The surface this nanobody covers on UPF0223 protein EF_2462, from Enterococcus faecalis, has two parts: a loop at the start of the chain and the helix that follows it. The loop offers exposed backbone and leucine side chains, while the helix mixes nonpolar residues with small polar ones. Everything said here about binding, structures and outcomes alike, is computed rather than measured.

Target sequence: MKDYQYPLDLDWTTEEMVIVTNMWTAVEQANETGLPVDKFLTTYQQFKTVVKSIGEEKRLGREFENASGYSLYRTLQQAKKQGSGKLKLGDD

Starting nanobody: QLQLVESGGGLVQAGGSMRLSCAASRNVGRMVVGWHRQAPGKQRELVAKIYGDDTYYADSVKGRFTISRDNTKNTVYLQMNSLKVEDTAVYYCAALDLGARRTYWGQGTQVTVSS

In silico complex, binder last:
Amino acid sequence: MKDYQYPLDLDWTTEEMVIVTNMWTAVEQANETGLPVDKFLTTYQQFKTVVKSIGEEKRLGREFENASGYSLYRTLQQAKKQGSGKLKLGDD
Amino acid sequence: QLQLVESGGGLVQAGGSMRLSCAASRNVGRMVVGWHRQAPGKQRELVAKIYGDDTYYADSVKGRFTISRDNTKNTVYLQMNSLKVEDTAVYYCAALDLGARRTYWGQGTQVTVSS
């Protein structure tokens, strides 16, 4: 189980907080056990419906990386580069 | 599995104070815990939330209500001061378990503010 707090904004609705939480758990899965690239990318698109600006995305990604050690940005770049299959960082 | 039990409601005079408690069956320190209320014939509305060290309050209660928690007792509190008749409602505790993607609800406790 995780021993760090997910970055969230309490101004979000419950639904929005769940959408953003899905992004954090997808980043964790990609860096731990793996998940399908298409699932990761779909989760990212949903995340962008809540976190629309690049600046906010970078801030939240930095907060998450500081807590977890996992980078949203690098994980996303690997997913885009790979295009299909299983996304698991460290198994390249 | 999470059970939430609210207590502390009742009848209070306008201008008075009351503290609600939400006892959780297990630790909720990593959950978004909040209070909602529903007056007769109205939609349920968010009152306050707590997550880690962060809090949020609806505009209608800012400055009058305070949410807090005691993790040693798995309990979240709502301190309600300067109560108004429009605060009359059933108050519900809710906890969003981020890992389960599930919101758990208590059964509610009635708060009635008389003039």

Residues are numbered sequentially along each chain, without an antibody numbering scheme. Initially, binder R30 in CDR1 and K49, Y51 and Y56 in CDR2 meet the target loop, while V32 in CDR1 and L96 and R101 in CDR3 meet the helix. Binder L98, also in CDR3, rests against target L8. Each round mutates the reference, meaning the best design so far, and is compared with it.

What happens in round 1, with G52->P in CDR2 and R101->L in CDR3?

Result: The variant comes out far behind in the prediction and is dropped. Binder R101 lay against target V18 and T21 and hydrogen-bonded to N22 and T25, whereas G52 only grazed target Q5. Leucine cannot make those bonds, and proline restricts the backbone. Either could matter, but the variant cannot be placed reliably on the target.

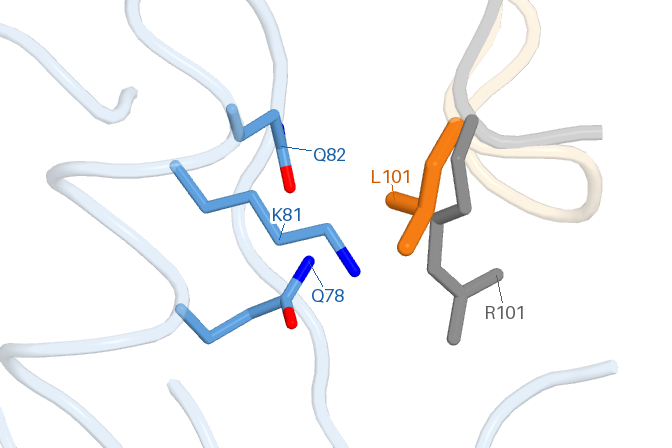
R101->L with the binders overlaid and target Q78, K81 and Q82 drawn; in all close-ups, the old side chain is gray, the new one orange and target residues blue. Dashes in these pictures mark polar contacts in a single prediction; the description keeps to bonds found in a majority of the models.

How does the binder fare in round 2, with T55->V in CDR2 and L98->S in CDR3?

Result: Predicted affinity is much lower, so the starting design stays. Binder position 55 skims target L10 either way. Serine 98 lies against target Y6 and T21 instead of L8, and binder R30 loses its hydrogen bond to the target K2 backbone. Giving up a nonpolar leucine-to-leucine contact is a plausible cost.

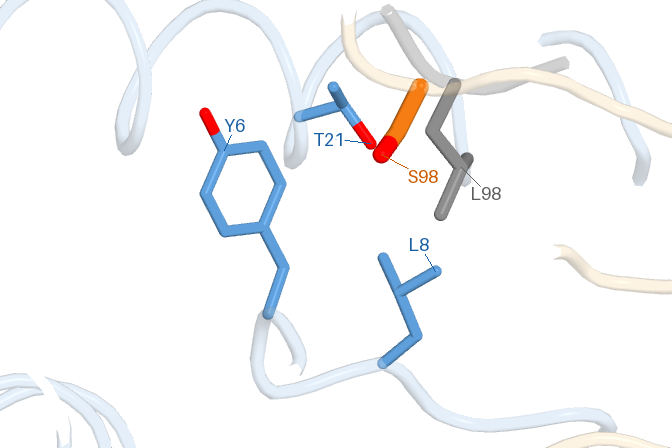
L98->S with target Y6, L8 and T21.

What comes of R101->K and T103->E, both in CDR3, in round 3?

Result: The modelled interaction gets stronger, and both mutations enter the reference. Lysine keeps the positive charge, the contact with target V18 and the hydrogen bond to N22. Glutamate hydrogen-bonds to target T14, which the shorter threonine hardly reached, and binder V32 gains contact with target L10. Long polar side chains seem to suit this helix, though neither mutation can be credited alone.

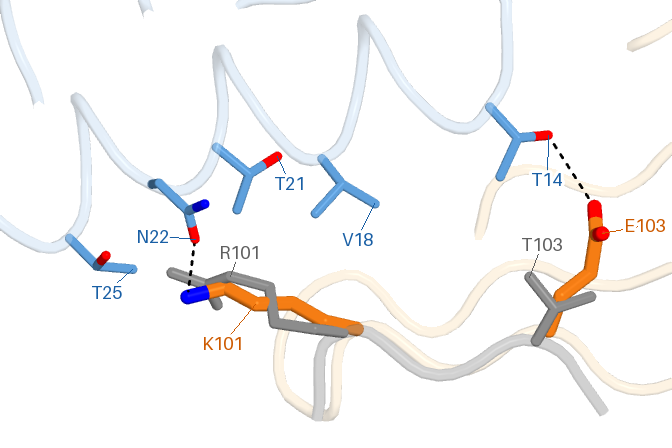
R101->K and T103->E with target T14, V18, T21, N22 and T25.

Round 4 brings V28->I in CDR1 and D54->E in CDR2; what is their effect?

Result: Predicted affinity is about the same, and neither is kept. Binder position 28 has no lasting contact in either form. Glutamate 54 brushes target L8 as well as L10, and small gains elsewhere accompany the loss of binder V32's contact with target L10. These conservative changes probably sit too far toward the edge to matter.

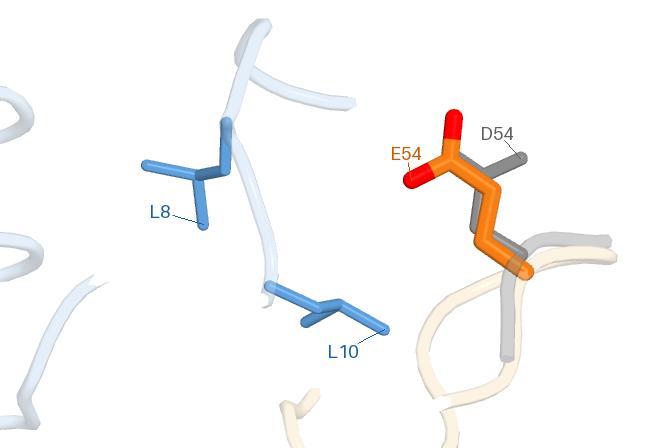
D54->E with target L8 and L10.

Where does round 5 land, with G52->P in CDR2 plus L98->G and K101->L in CDR3?

Result: The calculation strongly disfavors the set, which is discarded. The binder sits differently, with proline 52 against target E63. Leucine 101 meets target M17 in place of lysine's V18 and N22, and glycine 98, lacking a side chain, only skims target Q5 and L8. Removing both CDR3 contacts may release the original arrangement, though the proline could contribute.

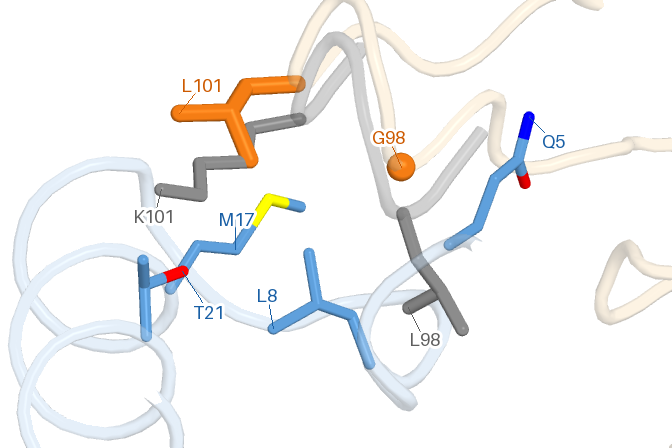
K101->L and L98->G, binders overlaid, with target Q5, L8, M17 and T21.

What do V32->W in CDR1 and Y51->L in CDR2 do in round 6?

Result: The pair falls far behind in the prediction and is set aside. Binder V32 fitted against target L10 and M17, while Y51 covered target Q5, L8 and L10 and hydrogen-bonded to the Y6 backbone. No trustworthy arrangement emerges for the variant. Tryptophan may be too bulky, and leucine lacks tyrosine's ring and hydroxyl.

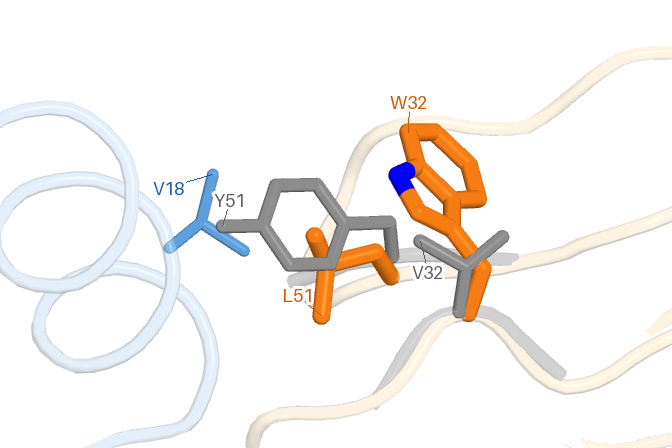
Y51->L and V32->W, binders overlaid, with target V18.

How does round 7 turn out, with G29->A and R30->L in CDR1?

Result: Predicted affinity is higher, and both mutations are carried forward. Leucine 30 gives up arginine's hydrogen bond to the target K2 backbone but lies against both D3 and Q5. Alanine 29 makes no persistent contact, where glycine grazed target Q5. Binder E103 also loses its bond to target T14. Leucine's fit against the carbon portions of polar residues, or a stiffer CDR1 from alanine, may outweigh these losses.

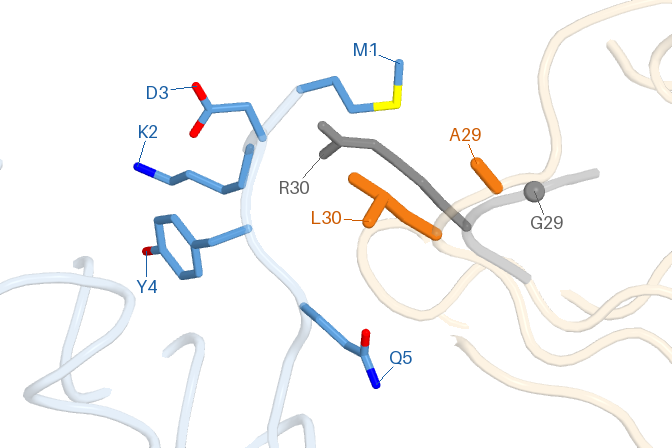
R30->L and G29->A with target M1 through Q5.

What follows in round 8 from L30->R in CDR1 with K101->I and E103->T in CDR3?

Result: The modelled interaction gets much weaker, so the reference stands. Arginine 30 regains its bond to the target K2 backbone, and position 103 stays marginal at target T14. In the reference, binder K101 contacts target V18, T21 and N22 and hydrogen-bonds to N22 and T25; isoleucine retains only V18. That lost polar reach is the likeliest cause, although two reversions accompany it.

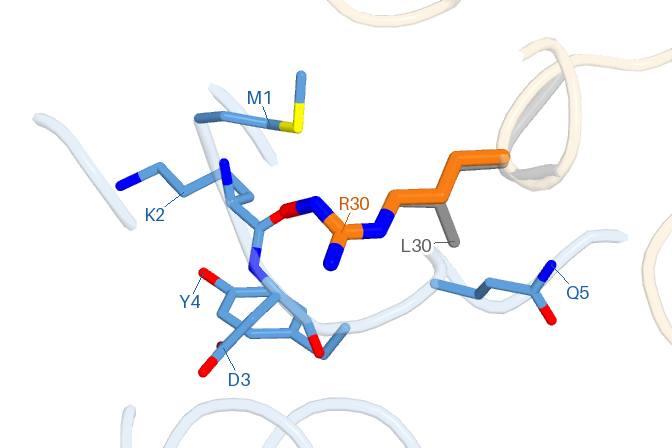
L30->R with target M1 through Q5.

Round 9 combines L98->S and K101->T in CDR3; how does it compare?

Result: It is heavily disfavored by the calculation and is not kept. Binder L98 lay against target Y6 and L8, and K101 reached along the helix. The variant's position is too uncertain to read contacts from. Both replacements are polar but short, suggesting that polarity without reach is insufficient.

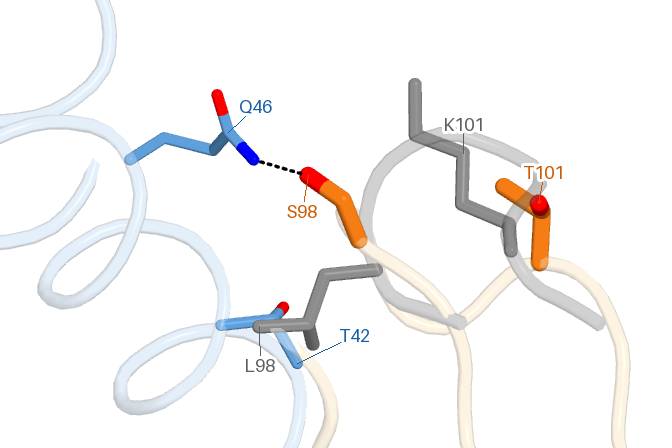
L98->S and K101->T, binders overlaid, with target T42 and Q46.

What about round 10, with D54->S in CDR2 and A100->P and R102->E in CDR3?

Result: This variant comes out slightly ahead in the prediction and becomes the reference. Serine 54, like aspartate, only brushes target L10, and positions 100 and 102 have no stable contact before or after. Binder L98 gains target T21, while other contacts lapse, including binder K101's bond to target N22. The contacts do not explain the gain; proline may help set CDR3's shape.

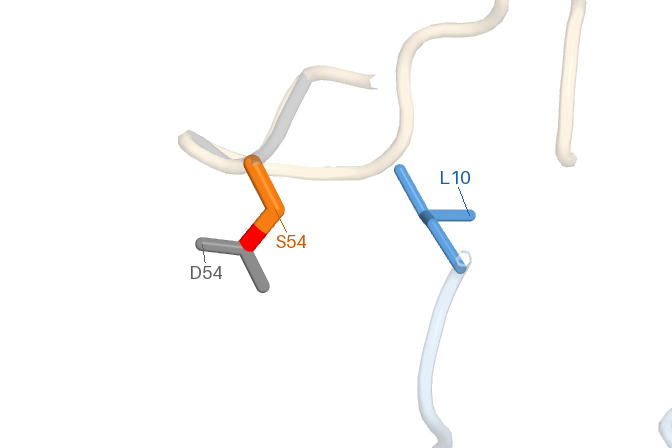
D54->S with target L10.

How do K49->Y in CDR2 and L96->Y in CDR3 play out in round 11?

Result: Predicted affinity is far lower, and both are dropped. Binder K49 hydrogen-bonded to the backbone of target L10 and W12, and L96 nestled against target T14, M17 and V18. The variant has no dependable placement. Tyrosine probably cannot bridge backbone carbonyls as lysine's amino group can, and a ring at 96 may crowd the helix.

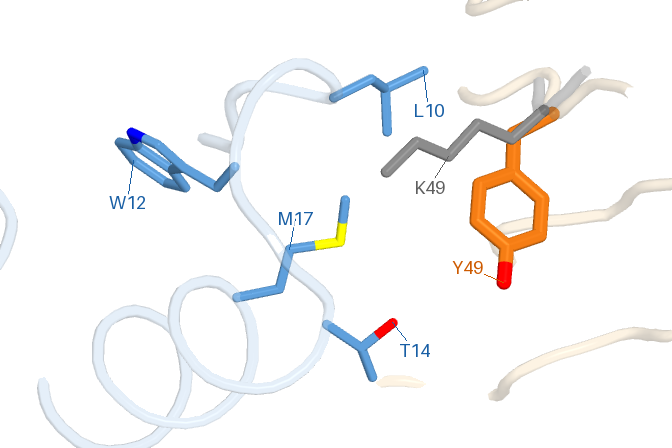
K49->Y with target L10, W12, T14 and M17.

What does round 12 yield, with L30->Y in CDR1 and S54->R in CDR2?

Result: The modelled interaction is essentially unchanged, and the reference stays. Tyrosine 30 adds target M1 and Y4 to leucine's D3 and Q5, and arginine 54 hydrogen-bonds to the target L8 backbone. However, binder V32 loses target L10 and binder L98 loses target Y6, so gains at the rim may be offset nearer the center.

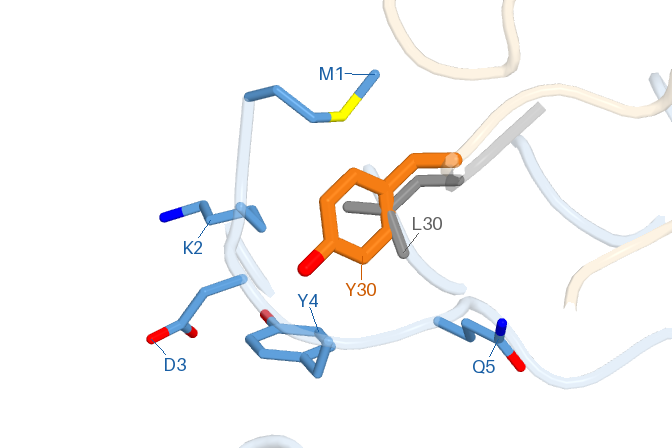
L30->Y with target M1 through Q5.

Round 13 makes L98->I and E103->Q in CDR3; what happens?

Result: The calculation disfavors the pair by a wide margin, and neither is retained. Isoleucine meets the same target Y6, L8 and T21, and glutamine grazes target T14 as glutamate did. Binder L96 loses target M17, but K101 regains its bond to target N22. These contacts hardly explain so large a drop; altered branching or lost charge might.

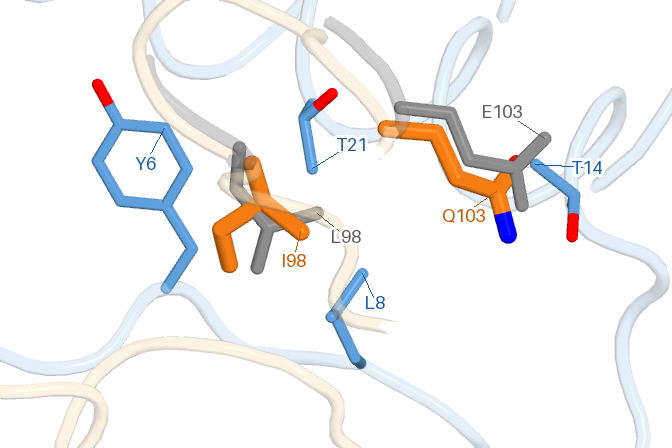
L98->I and E103->Q with target Y6, L8, T14 and T21.

What is the effect in round 14 of Y51->S in CDR2 and E103->G in CDR3?

Result: The variant ends up far behind in the prediction and is discarded. It cannot be positioned with confidence. Serine is probably too small to replace binder Y51 across target Q5, L8 and L10 or to reach the Y6 backbone. Binder E103 only skimmed target T14, though glycine could loosen CDR3.

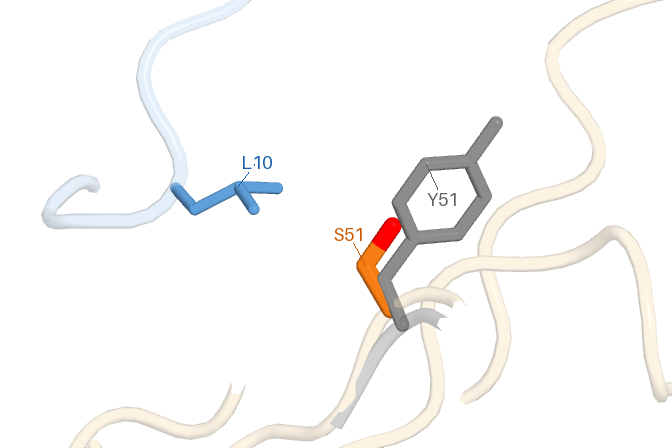
Y51->S, binders overlaid, with target L10.

The best design overall is that of round 10, carrying G29->A, R30->L, D54->S, A100->P, R101->K, R102->E and T103->E. It comes out far ahead of the start in the prediction, with a confidently modelled interface.

Final sequence: QLQLVESGGGLVQAGGSMRLSCAASRNVALMVVGWHRQAPGKQRELVAKIYGDSTYYADSVKGRFTISRDNTKNTVYLQMNSLKVEDTAVYYCAALDLGPKEEYWGQGTQVTVSS

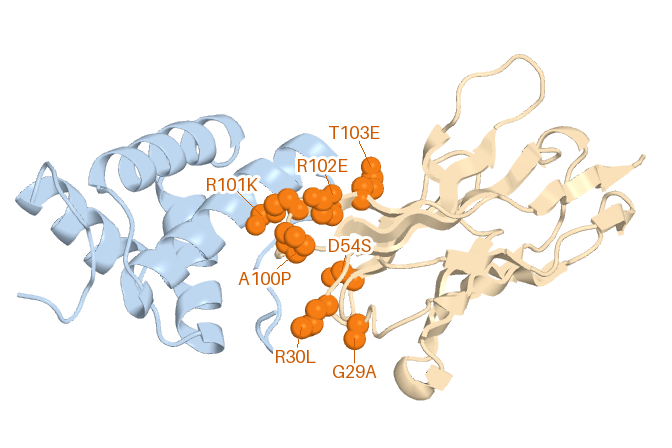
The whole final complex, with the target pale blue, the binder pale orange and side chains that differ from the start as orange spheres.

Along the target loop, the predictions favor a binder with lysine at 49 to bond to exposed backbone, and tyrosine at 51 to do likewise while covering target L8 and L10, supported by binder Y56. Leucine suits binder position 30, alongside alanine at 29, and tyrosine appears tolerated there. Where loop meets helix, they favor moderately sized nonpolar side chains: valine at 32 and leucines at 96 and 98. Position 101 appears to need a long, positively charged hydrogen-bond donor that passes over target V18 to reach N22 or T25. Glutamate at 103 is worth keeping despite its faint contact, while 54 accepts varied chemistry.

Because mutations always came in groups, each single-position lesson is an inference. With that caution, the predictions argue against nonpolar or short residues at 101, replacing Y51 or L98, proline at 52, and bulky aromatics at 32, 49 or 96.